Substitutions in a minibinder against a CdiI immunity protein domain

The target was a CdiI immunity protein domain-containing protein from Planctomycetota.

Target sequence: MDLKDYCSQRWPQLYEFSHYFNEDVNELFGSTEGAIGAFLSNSSPEHVERVLNELEEYLVFSREYLSKHPEANDDYLYDSMAFNYIPSAEGYTAIGWLEHVRERFRDYLARTQGQGQ

Starting binder sequence: SDYSDEDKEELREEIRKKFEEALERIEKAGLTSPLLSVYVKKAKNLIESNKIDDLKLAKRVLRGIKYIIELLEMMQALEKKKNQ

Folding the sequences together gives this model.
Amino acid sequence: MDLKDYCSQRWPQLYEFSHYFNEDVNELFGSTEGAIGAFLSNSSPEHVERVLNELEEYLVFSREYLSKHPEANDDYLYDSMAFNYIPSAEGYTAIGWLEHVRERFRDYLARTQGQGQ
Amino acid sequence: SDYSDEDKEELREEIRKKFEEALERIEKAGLTSPLLSVYVKKAKNLIESNKIDDLKLAKRVLRGIKYIIELLEMMQALEKKKNQ
């Protein structure tokens, strides 16, 4: 089973999220950051939490994979999860960008939980 | 200009027809997701634009909708396998 097949079947909620990051991202969402924002503004906190849980597991896998394949850094996000995104173009490693996404999700959830209700 | 009003209307009608076919497929299969909802909303707004560039983007968004439909159908199949 190739890497994309394995990851997409194991983390299907994250795989759906990855499709916000496509060749039209700037025209549709303004930027990569805009795409993250679009996901957050159109998703319930429960859905964001499900994707975050998958992202955490994917990060554990990704750190181990890239420790063994450091040359794959710029191709990894596309080859494993279909993120059409080159992290080095914005000064990120693949892991660094995934950690940035995780922090955006955590901040969103803290705001929704921290406001009570 | 590159596109007459008649040429734009022909493109719009082509896009509308395919968009309605996609909406029927979404409804029939019971597909729902925030991603799909975002794309459908964007296509709906772009289709009615007076700008040719928006109609061109609508066509690309519609292609994106088709890919999302395939993704969601795959996810439904995986979920059935998991629940058997």

Every structure and binding effect described here was predicted by computation, not measured.

The first step changed the binder's V to A at position 38, in helix 2, where valine lay against target F29 and N42. Predicted effect on binding: unfavorable. The variant could not be placed reliably on the target. Alanine was probably too small to fill the space beside F29, and the starting design remained the reference.

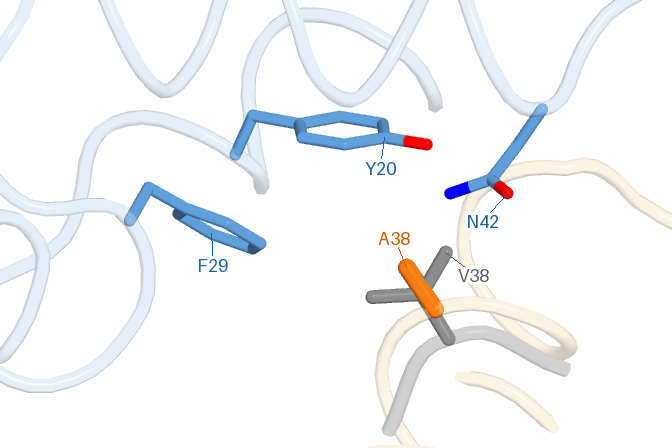
V to A at binder position 38 near target Y20, F29 and N42, with the old side chain gray, the new one orange and target residues blue. Dashes in these pictures mark polar contacts in a single prediction; some don't hold up in repeat predictions, and the text doesn't count them.

Step 2 substituted G to H at position 64, in helix 3, where glycine had no lasting target contact. What happened to predicted binding was that it rose sharply. H64 rested against target N22 and hydrogen bonded to D24. Binder Y39 added contacts with target F29 and the H19 backbone, and binder V61 reached target L28. The imidazole, able to donate or accept hydrogen bonds, apparently suited this polar loop. The variant became the reference.

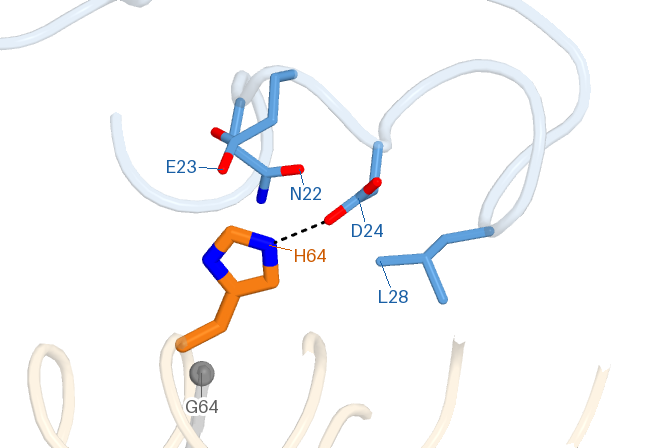
G to H at position 64, with target N22, E23, D24 and L28.

Step 3 tried H to A at position 64, replacing the side chain that touched target N22 and D24. In silico, this lowered affinity. A64 held neither contact, suggesting that the earlier gain needed the histidine side chain and not merely a better helix former than glycine. H64 stayed.

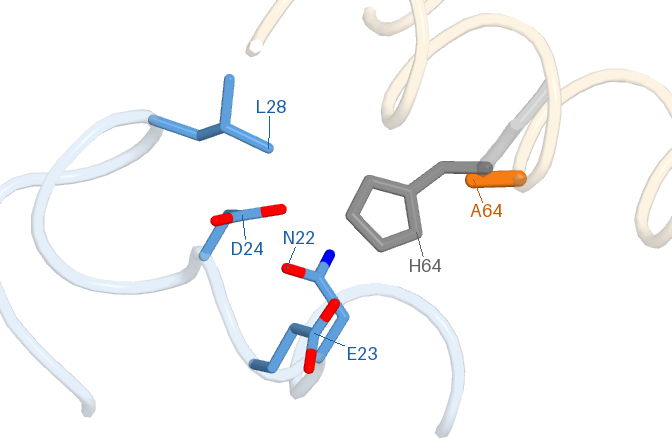
H to A at position 64, with target N22, E23, D24 and L28.

Step 4 combined P to I at position 34, Y to E at 39, L to K at 57 and R to P at 63. P34 had only grazed the target. Y39 had hydrogen bonded to target N22 and the H19 backbone and leaned on L28 and F29. L57 had lain against target D24, E27 and L28, and R63 had paired with E23. Predicted effect: strongly unfavorable. No dependable binding arrangement emerged. Charges near the target's nonpolar patch and a proline inside a helix were both plausible causes. The reference was unchanged.

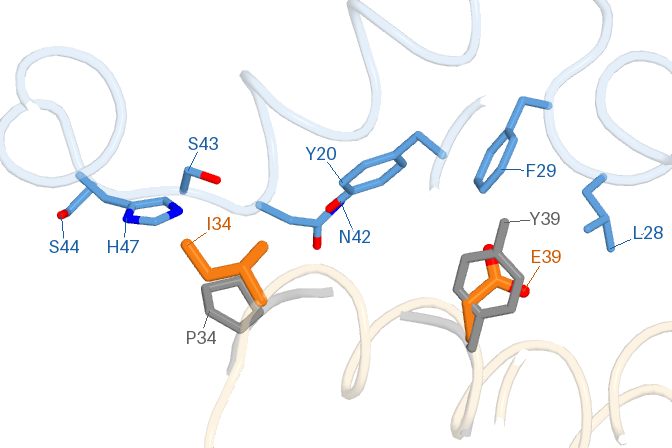
Y to E at 39 and P to I at 34, laid onto the earlier pose, with target Y20, L28, F29, N42 and S43.

Step 5 made I to L at position 68 and M to R at 74. I68 had no stable contact, while M74 lay against target Y15. Modelled binding went down. L68 only brushed target E16, and R74 found no partner. Losing methionine's nonpolar contact may have mattered, though it was not tested alone. Neither substitution was kept.

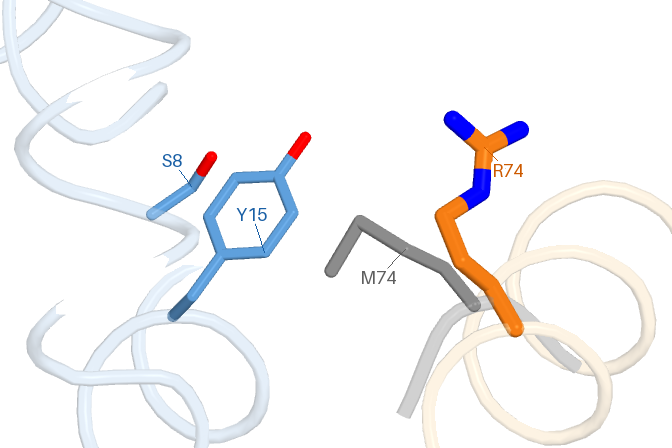
M to R at position 74, with target S8 and Y15.

Step 6 introduced V to M at position 38, Y to H at 39, L to N at 57 and L to R at 72. The first three original residues had gathered around target L28 and F29, and L72 had skimmed target E16. In silico, affinity fell steeply. The binder's position became uncertain, perhaps because so much of the packing on that patch changed at once. The set was dropped.

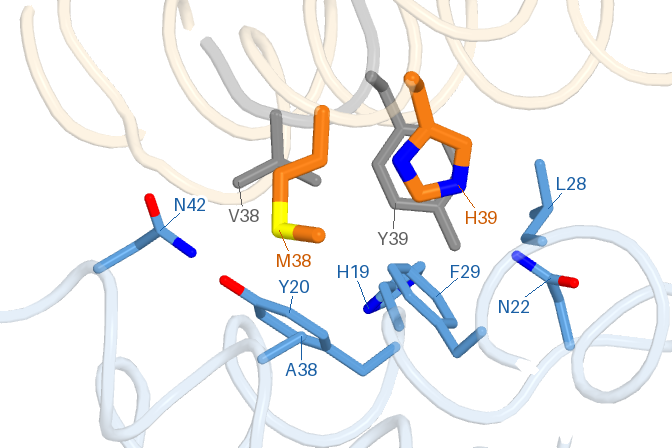
Y to H at 39 and V to M at 38, with target H19, Y20, N22, L28, F29 and N42.

Step 7 made R to K at position 63, H to L at 64, E to D at 70 and L to F at 71. R63 and H64 had engaged the target's N22 to D24 loop, E70 had no regular partner, and L71 had touched target Y15, E16 and H19. Computed effect: strongly unfavorable. The binder shifted. K63 formed salt bridges with target E23 and D24, and F71 met E16 and H19, but L64 could not replace the histidine's hydrogen bond, a likely contributor. The reference stood.

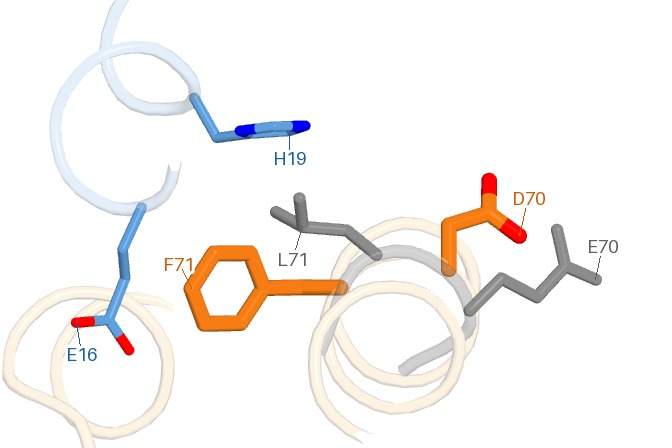
L to F at 71 and E to D at 70, with the old binder laid onto the new pose, beside target E16 and H19.

Step 8 made K to L at position 42, L to M at 57, R to M at 60 and M to E at 75. K42 had hydrogen bonded to the backbone of target L28, L57 had touched its side chain, R60 had formed salt bridges with target D24 and E27, and M75 had rested on target P12. Predicted binding dropped markedly. The hydrogen bond and salt bridges vanished, and E75 scarcely reached P12. Nonpolar side chains at 42 and 60 were probably poor partners for carbonyl and carboxylate oxygens. Nothing was carried forward.

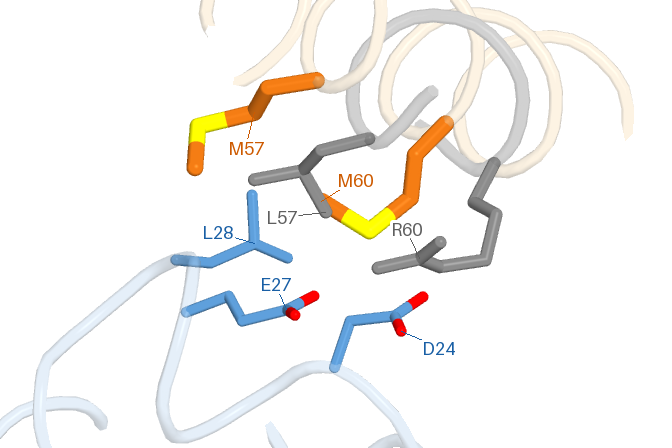
R to M at 60 and L to M at 57, with target D24, E27 and L28.

Step 9 made P to L at position 34, L to I at 35, Y to D at 39 and L to V at 78. P34 had been marginal, L35 had lain against target E16, H19 and Y20, Y39 had spanned target H19, N22, L28 and F29, and L78 had touched target Q9. In silico, affinity was much lower. No trustworthy complex formed. Aspartate beside a nonpolar patch on an acidic target was one suspect, and the set was discarded.

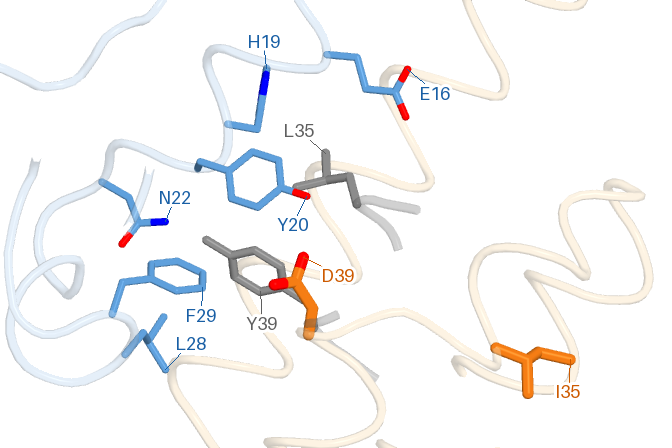
Y to D at 39 and L to I at 35, laid onto the earlier pose, with target E16, H19, Y20, N22, L28 and F29.

Step 10 paired Y to R at position 67 with L to F at 71. Y67 had no persistent contact, and L71 had met target Y15, E16 and H19. Predicted effect: favorable. F71 lay against target P12, Y15 and E16, R67 grazed H19, and binder I68 now reached H19 too. The ring may have covered the target helix better, or arginine may have complemented the acidic surface. F71 had also appeared in step 7, but never alone. This variant became the reference.

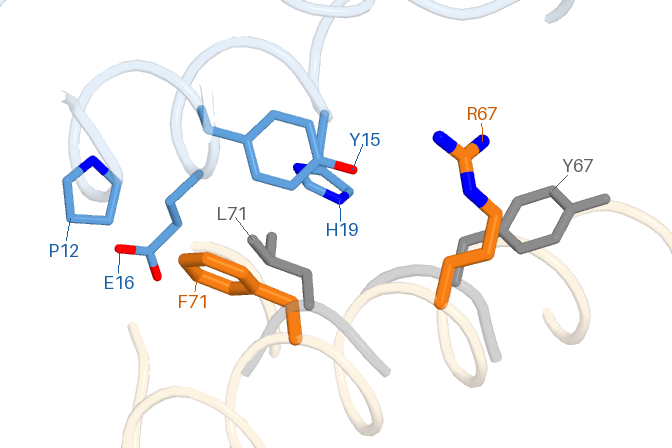
L to F at 71 and Y to R at 67, with target P12, Y15, E16 and H19.

Step 11 made L to K at position 35, Y to H at 39, H to Y at 64 and L to F at 72. L35 and Y39 had flanked target H19, H64 had bonded to target D24, and L72 had brushed E16. Computed binding declined sharply. The variant had no reliable placement. A charge at 35 or extra bulk at 64 could have interfered, and the reference was retained.

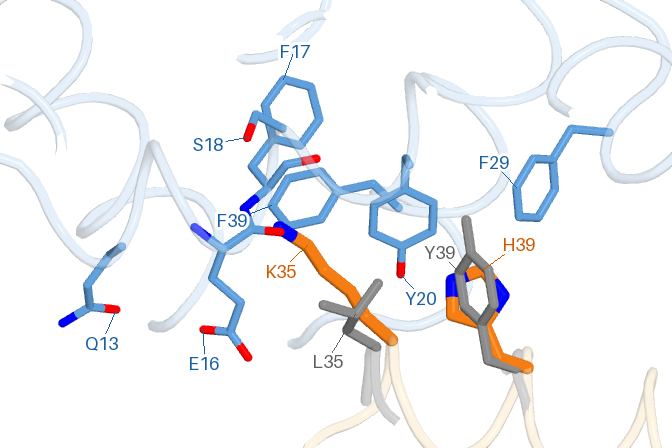
Y to H at 39 and L to K at 35, laid onto the earlier pose, with target E16, Y20, F29 and F39.

Step 12 made L to K at position 35, Y to D at 39, F to Y at 71 and L to N at 72. The original residues had covered the target from P12 to Y20, with Y39 extending to L28 and F29. In silico, affinity decreased greatly. Again the complex was unresolved, possibly reflecting the cost of burying charges at 35 and 39. None was kept.

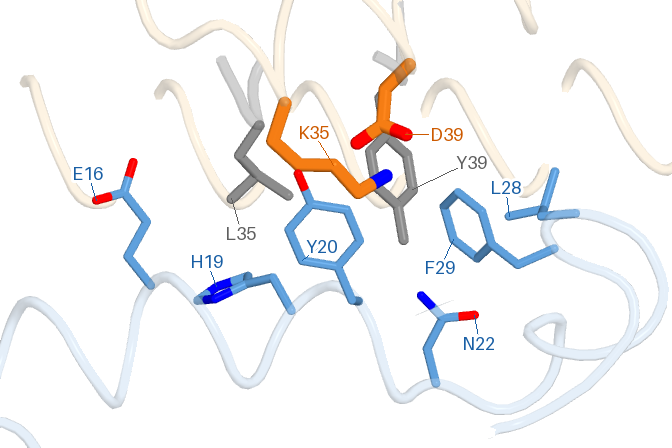
L to K at 35 and Y to D at 39, laid onto the earlier pose, with target E16, H19, Y20, N22, L28 and F29.

Step 13 made D to E at position 5, I to L at 15, L to A at 35 and H to L at 64. D5 and I15, in helix 1, had no sustained target contact. L35 had touched target E16, H19 and Y20, and H64 had engaged N22 and D24. Predicted effect: strongly unfavorable. A35 still met target E16 and Y20, but L64 touched H19 instead of the loop, and binder Y39 lost its bond to N22. As in step 7, weaker loop anchoring was a likely cause. The reference held.

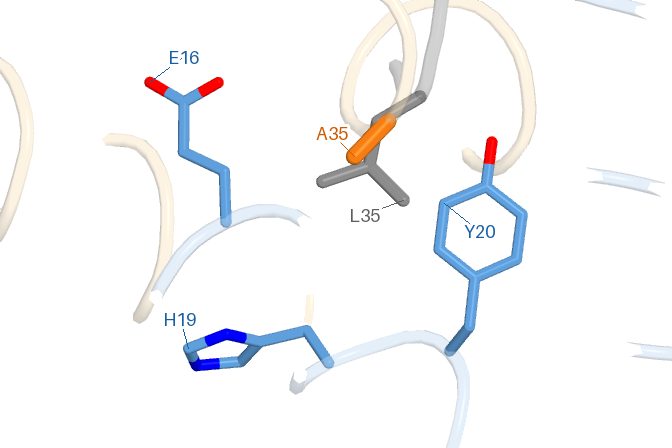
L to A at position 35, with target E16, H19 and Y20.

Step 14 made S to G at position 33, Y to H at 39, K to E at 42 and L to Q at 57. Loop residue S33 had hydrogen bonded to target E16, and the others had converged on target L28. Modelled binding fell a long way. The binder sat differently, with H39 bonded to target D24 and the other new residues disengaged. Reversing the charge at 42, near the target's acidic residues, may have helped displace it. The variant was set aside.

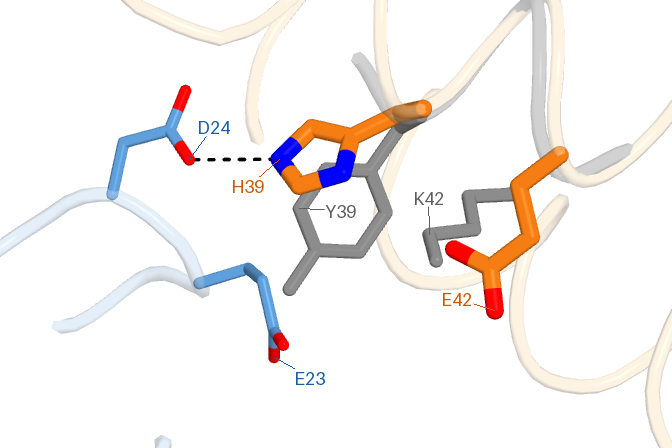
Y to H at 39 and K to E at 42, with the old binder laid onto the new pose, beside target E23 and D24.

Step 15 made L to I at position 57 and F to I at 71. L57 had touched target D24, E27 and L28, and F71 had touched P12, Y15 and E16. In silico, affinity was greatly reduced. I57 retained only target E27, while I71 met Y15 and H19 but missed P12. Isoleucine, branched close to the backbone, seemed to lack the reach, so nonpolar character alone was not enough. Both originals stayed.

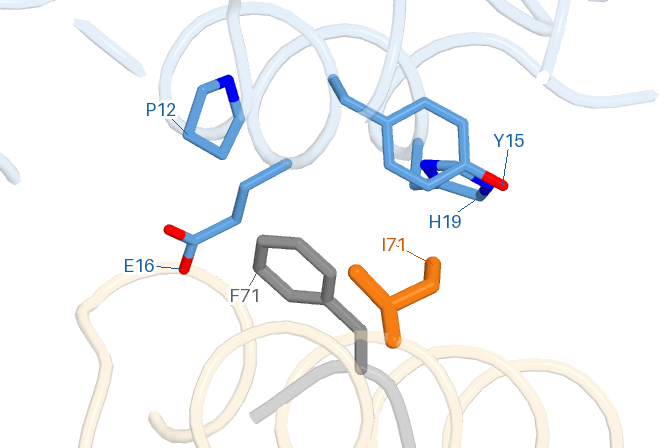
F to I at position 71, with target P12, Y15, E16 and H19.

Step 16 made Y to G at position 39 and L to F at 57, where both original residues had touched target L28. Computed effect: strongly unfavorable. F57 still met target E27 and L28, but G39 had no stable contact and binder K42 lost its hold on L28. Glycine probably left a gap and loosened helix 2, though the ring at 57 could have contributed. The pair was dropped.

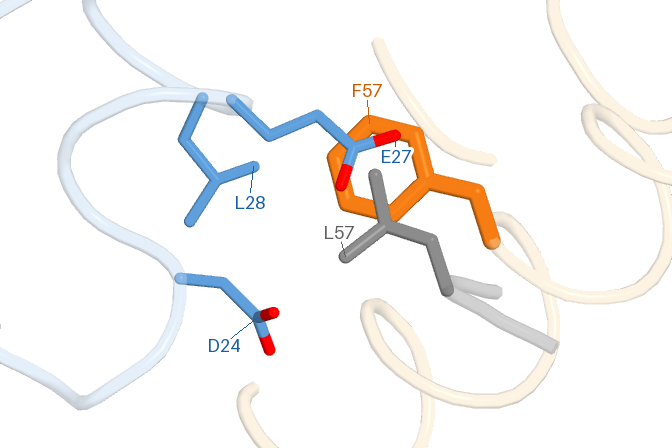
L to F at position 57, with target D24, E27 and L28.

Step 17 made L to P at position 57, R to H at 67, F to Q at 71 and L to V at 72. L57 and F71 had rested on the target around L28 and Y15, while R67 and L72 had grazed H19 and E16. Predicted binding went far down. P57 scarcely met target E27, H67 disengaged and Q71 kept only Y15. Packing had thinned at both ends of helix 3, which proline may also have distorted. The reference was unchanged.

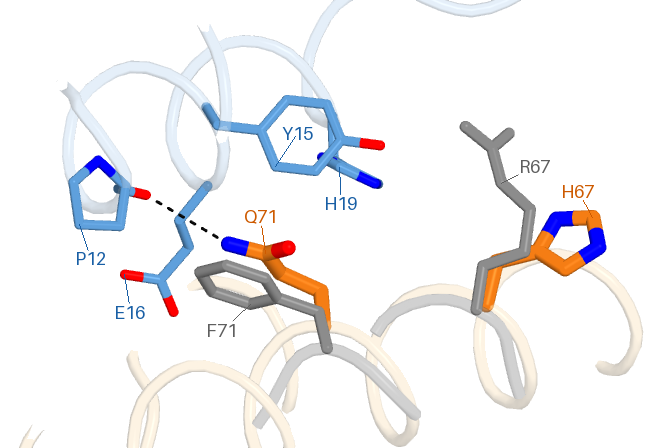
F to Q at 71 and R to H at 67, with target P12, Y15, E16 and H19.

Step 18 made only L to N at position 57, replacing the leucine against target D24, E27 and L28. In silico, affinity fell steeply. N57 just brushed E27. Binder K42 and V61 stopped packing against target L28, and binder R60 lost its salt bridge to E27. This isolated change suggested that leucine supported its neighbors' contacts as well as its own. L57 stayed.

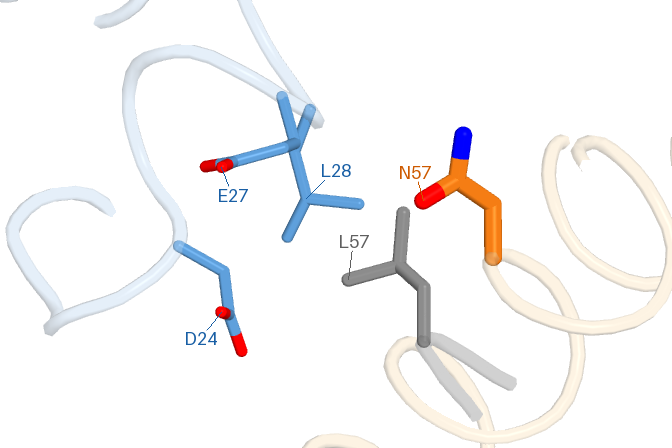
L to N at position 57, with target D24, E27 and L28.

Step 19 made P to Q at position 34, L to A at 35, Y to L at 39 and K to E at 81. P34 had skimmed target Y20 and N42, L35 had touched E16, H19 and Y20, Y39 had bonded to H19 and N22 and leaned on L28 and F29, and K81 had no steady partner. Predicted effect: favorable. Q34 hydrogen bonded to target Y20, S43 and the backbones of F39 and N42, and lay against H47. A35 kept target Y20, L39 made only light contact, and E81 stayed free. Binder V38 reached target Y20, and H64 gained a bond to N22. The glutamine amide plausibly outweighed the lost contacts, with smaller neighbors letting the helix settle, though no substitution was isolated. This variant became the reference.

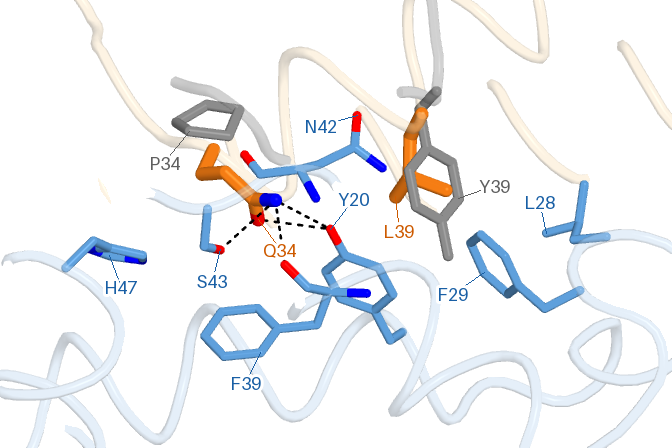
P to Q at 34 and Y to L at 39, with target Y20, L28, F29, F39, N42, S43 and H47.

That design was the best overall, with a confidently modelled interface and predicted binding far above the start. It carried Q34, A35, L39, H64, R67, F71 and E81.

Final binder sequence: SDYSDEDKEELREEIRKKFEEALERIEKAGLTSQALSVLVKKAKNLIESNKIDDLKLAKRVLRHIKRIIEFLEMMQALEKEKNQ

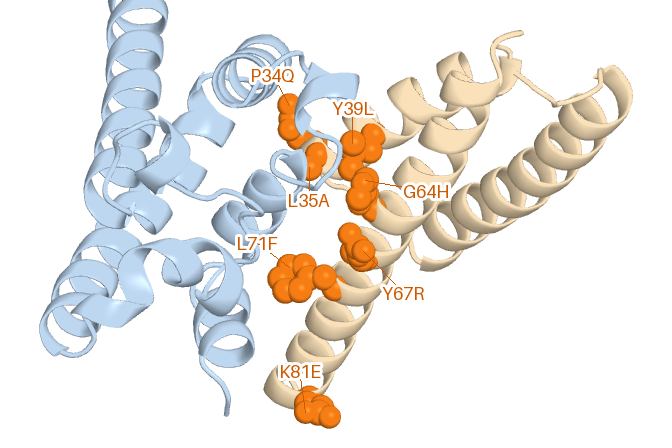
The final complex, with the target pale blue, the binder pale orange and side chains differing from the start as orange spheres.

The predictions favored a binder that met the target's acidic loop with hydrogen bond donors and positive charges, and its nonpolar patches with well-fitted hydrophobic side chains. The clearest evidence supported histidine at binder position 64 for target N22 and D24, leucine at 57 against target L28, and valine at 38 beside target F29. Combined substitutions gave less direct support for glutamine at 34 toward target Y20 and S43, phenylalanine at 71 over target P12 and Y15, lysine at 42 for the target L28 backbone, and arginines at 60 and 67 for target D24, E27 and E23.

The predictions disfavored alanine at 38 or 64 and asparagine at 57. Variants also fared poorly with leucine at 64, any other replacement tried at 57, lysine at 35, or an acidic residue, histidine or glycine at 39, though always alongside other changes. Positions 35 and 39 could be smaller in the company of Q34, where both remained nonpolar.